# A minibinder against a bacterial oxidative damage protection protein

The site on this bacterial oxidative damage protection protein posed a mixed chemical problem. Nonpolar side chains lay among polar helical residues, basic loops and a tail ending in tryptophan, so a binder had to cover hydrophobic surface while accommodating charges and hydrogen-bonding groups.

Target sequence: MTDTILCKRCKKDKTKLAKPPFRNELGGTIYGQICSGCWDEWLTHQTLLINHYGLDPRDSKSKEFLYQQIESVLLNDKDGQDIDTSQKGDIEW

Starting binder sequence: SIKERIRKLIEIMYEIIKEVNKIDKEKAEKAKEKYYQIIMYIDEDDDDEEDLEYVEDKFEQIMDIVNN

Co-folded model of the target and the binder:
Amino acid sequence: MTDTILCKRCKKDKTKLAKPPFRNELGGTIYGQICSGCWDEWLTHQTLLINHYGLDPRDSKSKEFLYQQIESVLLNDKDGQDIDTSQKGDIEW
Amino acid sequence: SIKERIRKLIEIMYEIIKEVNKIDKEKAEKAKEKYYQIIMYIDEDDDDEEDLEYVEDKFEQIMDIVNN
Repeated sequence: MTDTILCKRCKKDKTKLAKPPFRNELGGTIYGQICSGCWDEWLTHQTLLINHYGLDPRDSKSKEFLYQQIESVLLNDKDGQDIDTSQKGDIEW
Repeated sequence: SIKERIRKLIEIMYEIIKEVNKIDKEKAEKAKEKYYQIIMYIDEDDDDEEDLEYVEDKFEQIMDIVNN
């Protein structure tokens, strides 16, 4: 039996996440509200944020910024911050 | 230790993605997404067997991306 959730983001009954994406309260909130498809879209957006803003998710300030973006944009459907596409990522690949 | 094993896996994944990024940017971007998931998931203070299992699973996913 496939588990589904009424996704608060896309407003459709969709496949739920297999497990919380984080082992904290935010992870539990995402798990209970957001379908796997919308979470996958967020992960793509997160990668763009990291690359364009030169974020280092190992840094506590960068990680907190990304958590705040999840709460405001994904969970509450608010406008995200403007992304400056002229900037390059800070992690050396 | 579990913490040391996680650290080593993260370093290995970083080096692999760095090399893939020189060859196939599309595969590298997909792998980076998984790498960032690991970094966002791990809490520095409480690494345990569940964290190691998560990291190992993501490592397998990265290798699948790189090899396919």

Nothing was measured at the bench; all structures and outcomes were computed.

The 68-residue binder engaged the target mainly through helix 2, with helix 1 against target W93 and the start of helix 3 near target R23. Each design was compared with its parent, the best design up to that point. Residues belong to the binder unless labelled as the target's.

## Helix 2 and the adjoining face of helix 1

E29F, in helix 2, increased predicted affinity. The glutamate had hydrogen-bonded to target N51, whereas phenylalanine lay against target T44, T47 and L48, and nearby E33 shifted from target L43 toward T47. Covering the threonine methyl groups and leucine probably outweighed the lost polar bond. F29 was carried forward.

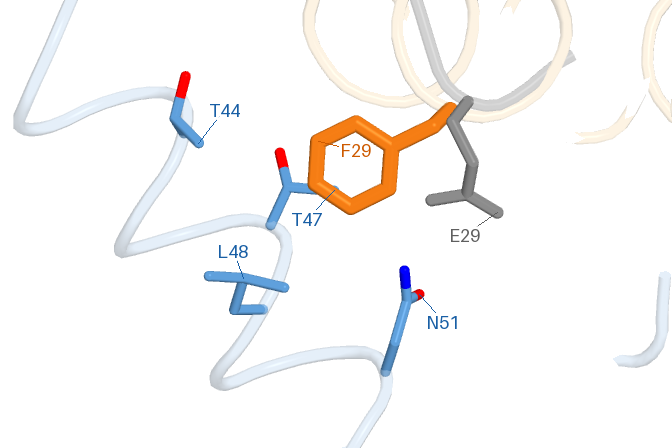
Close-up of E29F, with the old side chain gray, the new one orange, and target T44, T47, L48 and N51 blue. Here and below, any dashes link polar atoms that lie close in one sampled model; the text goes by what most predictions agree on, which may be fewer bonds.

With E33T and M40F, both in helix 2, computed binding went down. T33 hydrogen-bonded to target T47 in place of T44. F40 reached target Q46 and P57 but lost methionine's packing and backbone hydrogen bond with target Y67, while the I39 and I42 backbones released target K63. The rigid ring may have displaced the helix end, although the substitutions were not separated. Neither was kept.

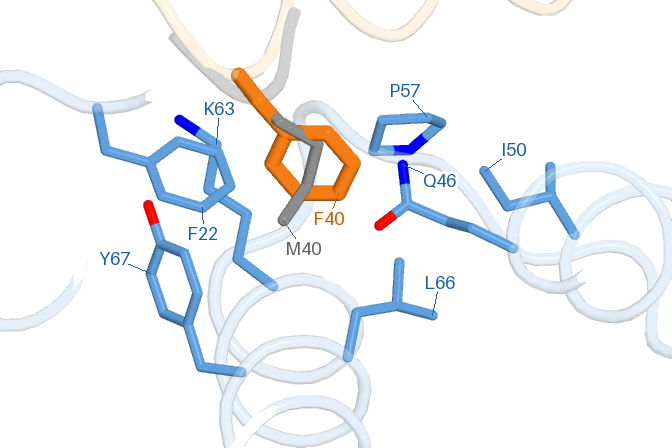
M40F among target F22, Q46, I50, P57, K63, L66 and Y67.

K18Y, in helix 1, left predicted affinity about the same. Lysine had rested against target W93, but tyrosine found no lasting partner, and Y14, Y36 and M40 lost hydrogen bonds. The contacts did not explain why these losses were tolerated. The parent was retained.

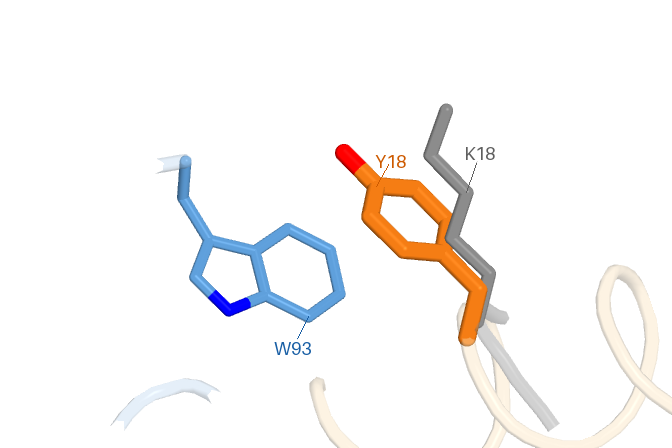
K18Y beside target W93.

Combining E33K and Y36W in helix 2 gave a better predicted binder. K33 preserved the hydrogen bond to target T44 and added a salt bridge to target D40, which glutamate could not form. W36 gave up tyrosine's hydrogen bonds to target N51 and W93 but extended to target L55, D56 and L66. Either charge pairing or broader nonpolar burial could have contributed, and both substitutions entered the parent.

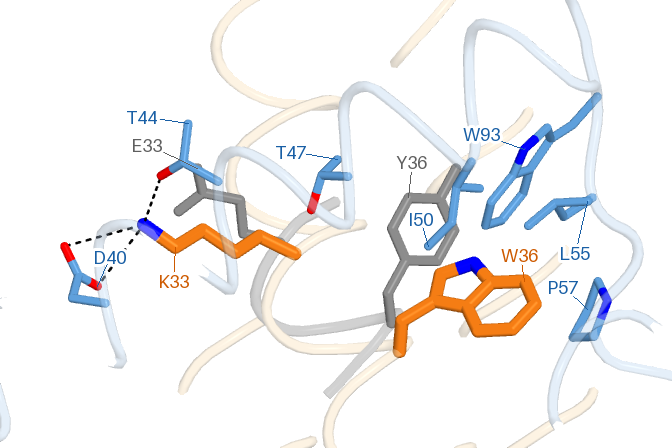
Y36W and E33K with target D40, T44, T47, I50, L55, P57 and W93.

I39L, near the end of helix 2, made little difference to computed binding. Leucine stayed on target P57 and moved its packing from target K63 to R58, while the backbone hydrogen bond to target K63 persisted. The isomers appeared interchangeable in this parent, which kept I39.

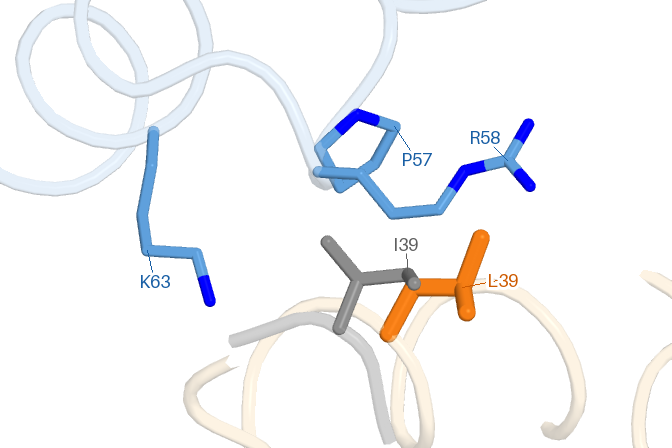
I39L with target P57, R58 and K63.

The design carrying F29Q and K32L in helix 2 and Y54D in helix 3 was far less likely to bind, by the model. Q29 abandoned target T44, T47 and L48 for a hydrogen bond to target N51, which position 32 could no longer supply. Both Q29 and L32 contacted target I91, and D54 formed a salt bridge with target K19. Uncovering the phenylalanine's patch was a plausible cause, given the E29F result, but was not isolated. The set was discarded.

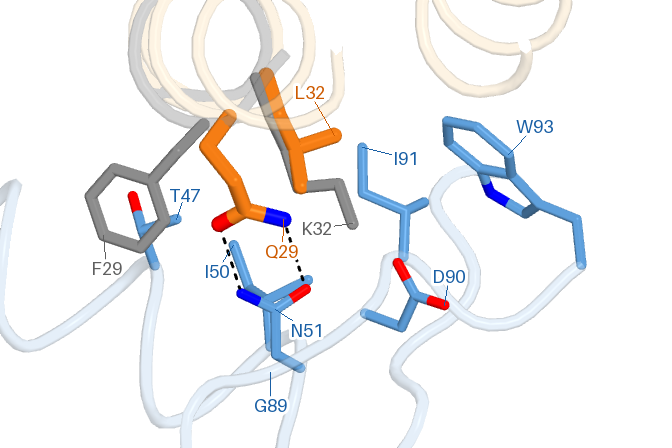
F29Q and K32L near target T47, I50, N51, I91 and W93.

After Y14F, in helix 1, predicted affinity held steady. Both rings lay against target P57 and W93, suggesting that the hydroxyl added little in this parent. Y14 remained.

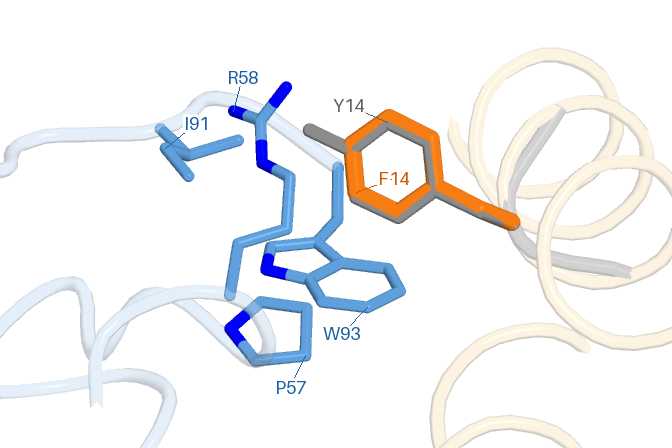
Y14F with target P57, R58, I91 and W93.

M40Y caused the modelled interface to deteriorate sharply. Like phenylalanine earlier, tyrosine reached target Q46 and lost target Y67, and the I39 backbone again released target K63. Neighbouring Y41 also came off target P21 and F22. New polar contacts from Y41 and D43 evidently did not compensate. The pocket seemed to suit flexible methionine better than a bulky ring, and M40 stayed.

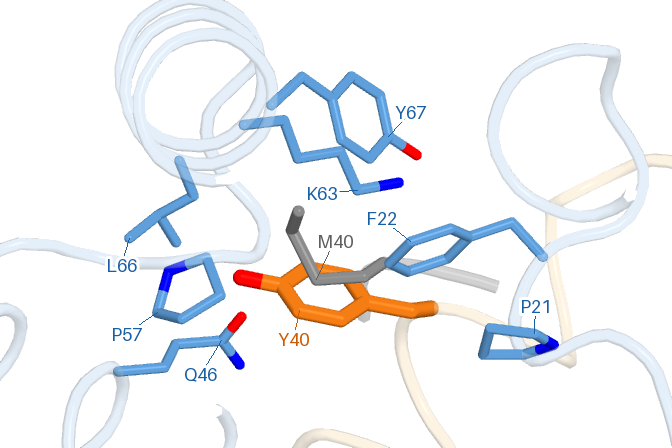
M40Y among target P21, F22, Q46, P57, K63, L66 and Y67.

Together, W36Y, I39L and the helix 3 substitution D57E raised computed binding. The restored tyrosine recovered its hydrogen bonds to target N51 and W93, L39 met target R58, and E57 grazed target K19. M40 also gained contact with target P57. No substitution could be credited alone, although I39L had been neutral by itself, and tryptophan now appeared unnecessary beside K33. This design became the parent.

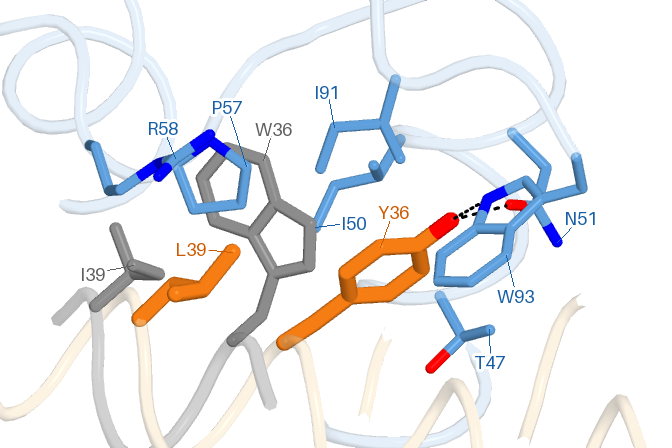
W36Y and I39L with target T47, I50, N51, P57, R58, I91 and W93.

## The charged rim and the central face

The modelled interface improved with E4M in helix 1 and D51S in helix 3. Position 4 had no persistent target contact before or after. S51 replaced a salt bridge to target R23 with a hydrogen bond, while D46 and the Y41 backbone engaged that arginine and D43 paired with target K63. Thinning a crowded acidic cluster may have let the loop settle, though an indirect effect of M4 remained possible. Both substitutions were carried forward.

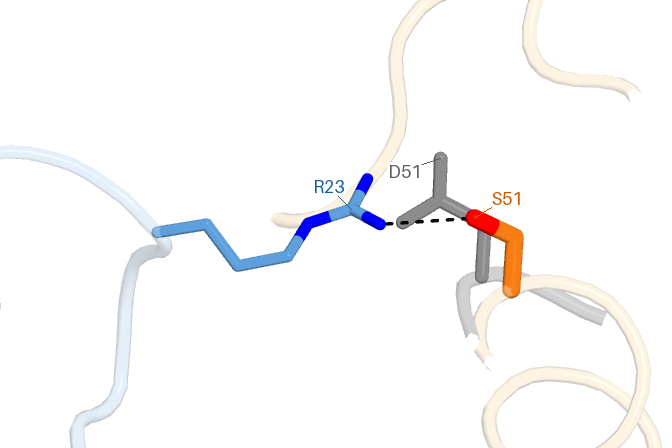
D51S beside target R23.

K32Y, Y36M and L39Y, all in helix 2, produced a much poorer predicted binder. M36 retained only target I50 from the tyrosine's broad network, and Y39 lost the backbone hydrogen bond to target K63. Y32 took up a bond to target N51, but Y14 and I17 left target W93 as helix 1 engaged target D90 and I91. A disrupted seat for the terminal tryptophan probably contributed, although individual effects were unresolved. None was adopted.

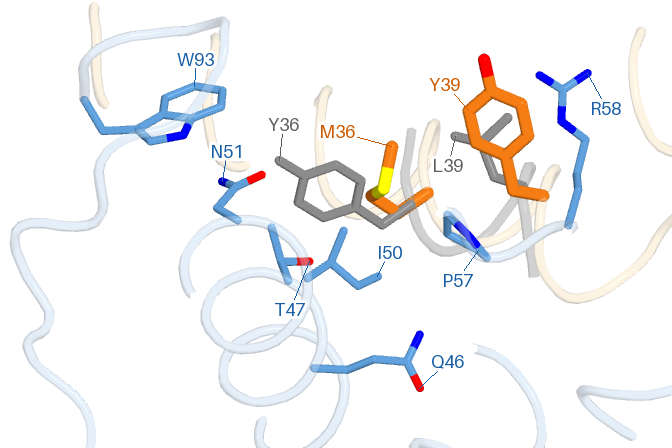
Y36M and L39Y with target Q46, T47, I50, N51, P57, R58 and W93.

## The loop, helix 3 and helix 1

Pairing I2P in helix 1 with Y54F in helix 3 left computed binding essentially level. Position 2 stayed out of the interface, and phenylalanine leaned on target K19 as tyrosine had, suggesting that this contact did not need the hydroxyl. The parent was unchanged.

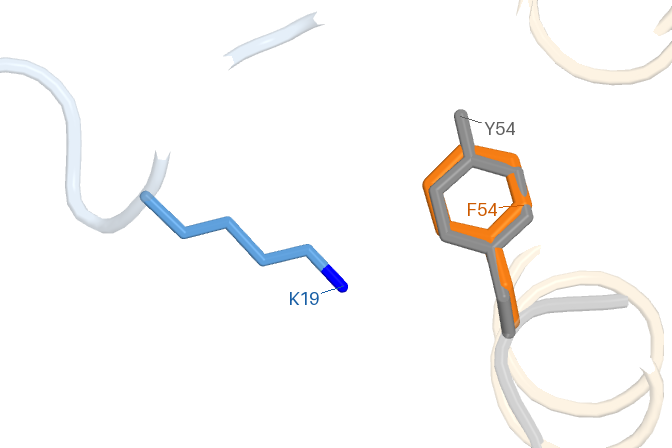
Y54F beside target K19.

E44D, in the loop after helix 2, gave a comparable predicted binder. Neither acid held a stable target contact, so shortening the side chain at constant charge presumably mattered little. E44 was kept.

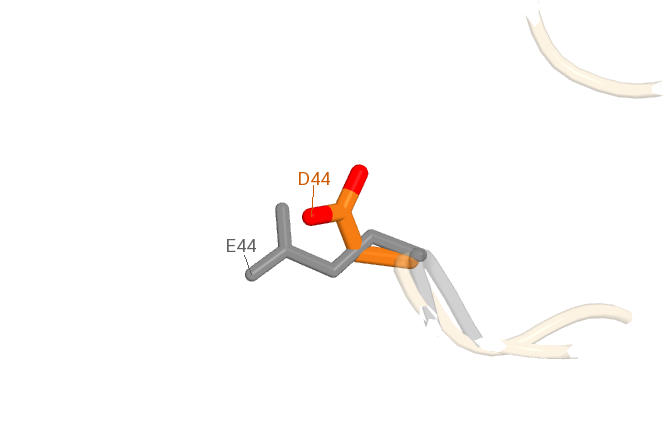
E44D, with no target residue near enough to be drawn.

With I42V in the same loop, predicted affinity scarcely moved. The backbone hydrogen bond to target K63 disappeared, and valine only brushed target R23 and K63. That bond may have been dispensable because L39 and D43 still held the lysine. The parent kept I42.

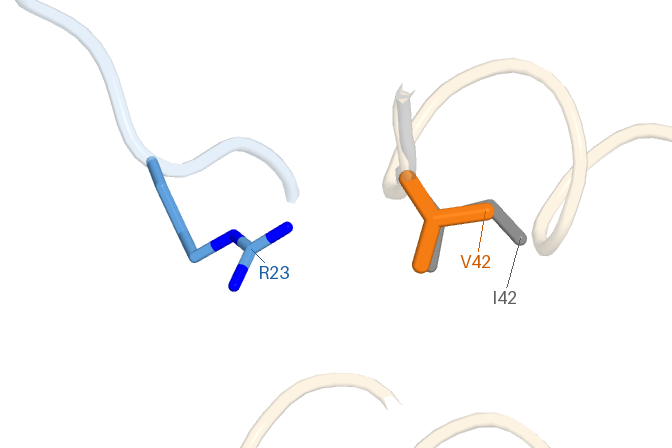
I42V near target R23.

Predicted affinity decreased with K18G and I42D. D42 kept the backbone bond to target K63 and added a salt bridge to target R23. However, glycine lost the lysine's contact with target W93, and Y14 and I17 also separated from it. Because K18Y had lost that same contact without penalty, the wider loosening of helix 1, perhaps from glycine's flexibility, seemed a likelier cause. A cost from the added acid could not be excluded, and both substitutions were dropped.

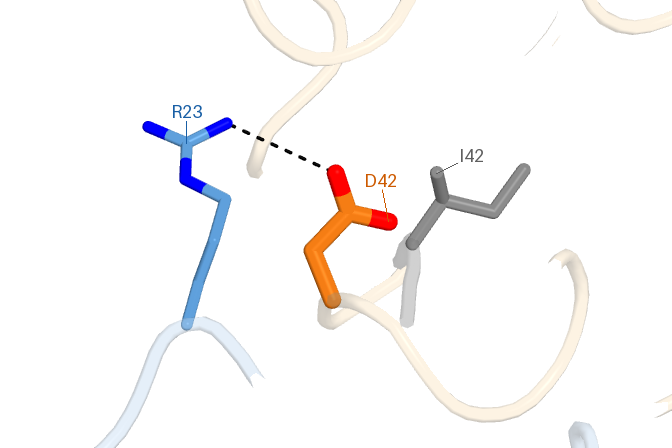
I42D near target R23.

The design combining K3R in helix 1 with I42V was about as likely to bind as its parent, by the model. Neither basic residue at position 3 engaged the target steadily. V42 again lost the backbone bond to target K63, while E50 gained a salt bridge to target K19, with no evident net effect. The pair was not retained.

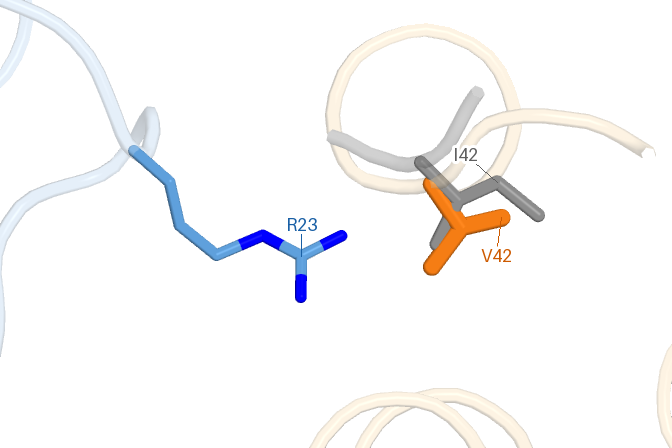
Close-up of I42V with target R23.

Computed binding fell steeply with Y41T at the end of helix 2 and E50D and Y54T in helix 3. Y41 had covered target P21, F22 and R23, whereas threonine offered only a hydrogen bond to the target P21 backbone. The shorter D50 lost its salt bridge to target R23, and T54 hardly reached target K19. Collectively, the smaller side chains probably left this target loop poorly covered. The parent was retained.

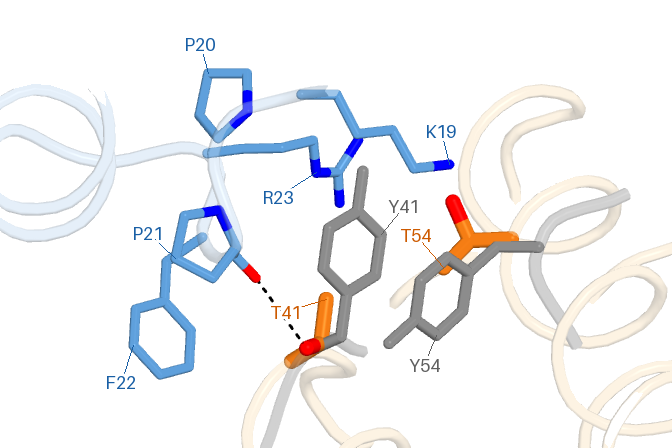
Y41T and Y54T with target K19, P20, P21, F22 and R23.

## The interface as a whole

The best design carried E4M, E29F, E33K, I39L, D51S and D57E. It was a far better predicted binder than the starting design, and its interface was modelled with confidence.

Final binder sequence: SIKMRIRKLIEIMYEIIKEVNKIDKEKAFKAKKKYYQILMYIDEDDDDEESLEYVEEKFEQIMDIVNN

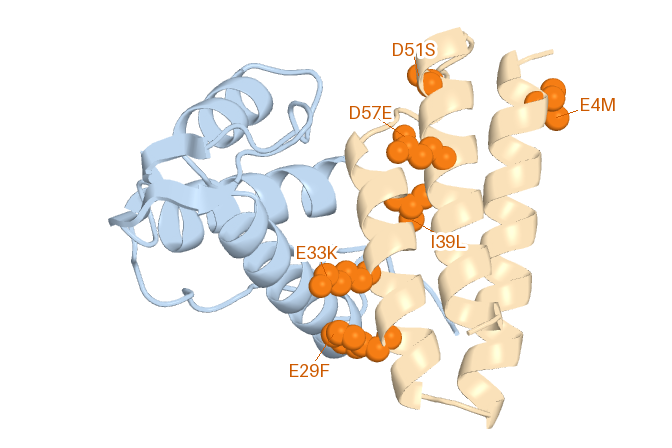
The final complex, with the target pale blue, the binder pale orange and side chains that differ from the start as orange spheres.

The predictions favored an interface carried by helix 2: a nonpolar ring at position 29 over target T44, T47 and L48, and flexible methionine at 40 against target F22, L66 and Y67. Combined substitutions also pointed to lysine at 33 near target D40, a hydrogen-bonding tyrosine at 36 (with tryptophan tolerated), and an aromatic residue at 41 over target P21 and F22. Position 39 accepted leucine or isoleucine.

At the flanks, the favored models cradled target W93 with Y14, I17 and K18, met target R23 and K63 with acidic and neutral polar groups, and placed a ring at 54 against target K19. The predictions argued most directly against an aromatic residue at 40. Less directly, they disfavored a polar residue at 29, methionine at 36 with tyrosines at 32 and 39, glycine at 18 with aspartate at 42, and jointly shortened side chains at 41, 50 and 54.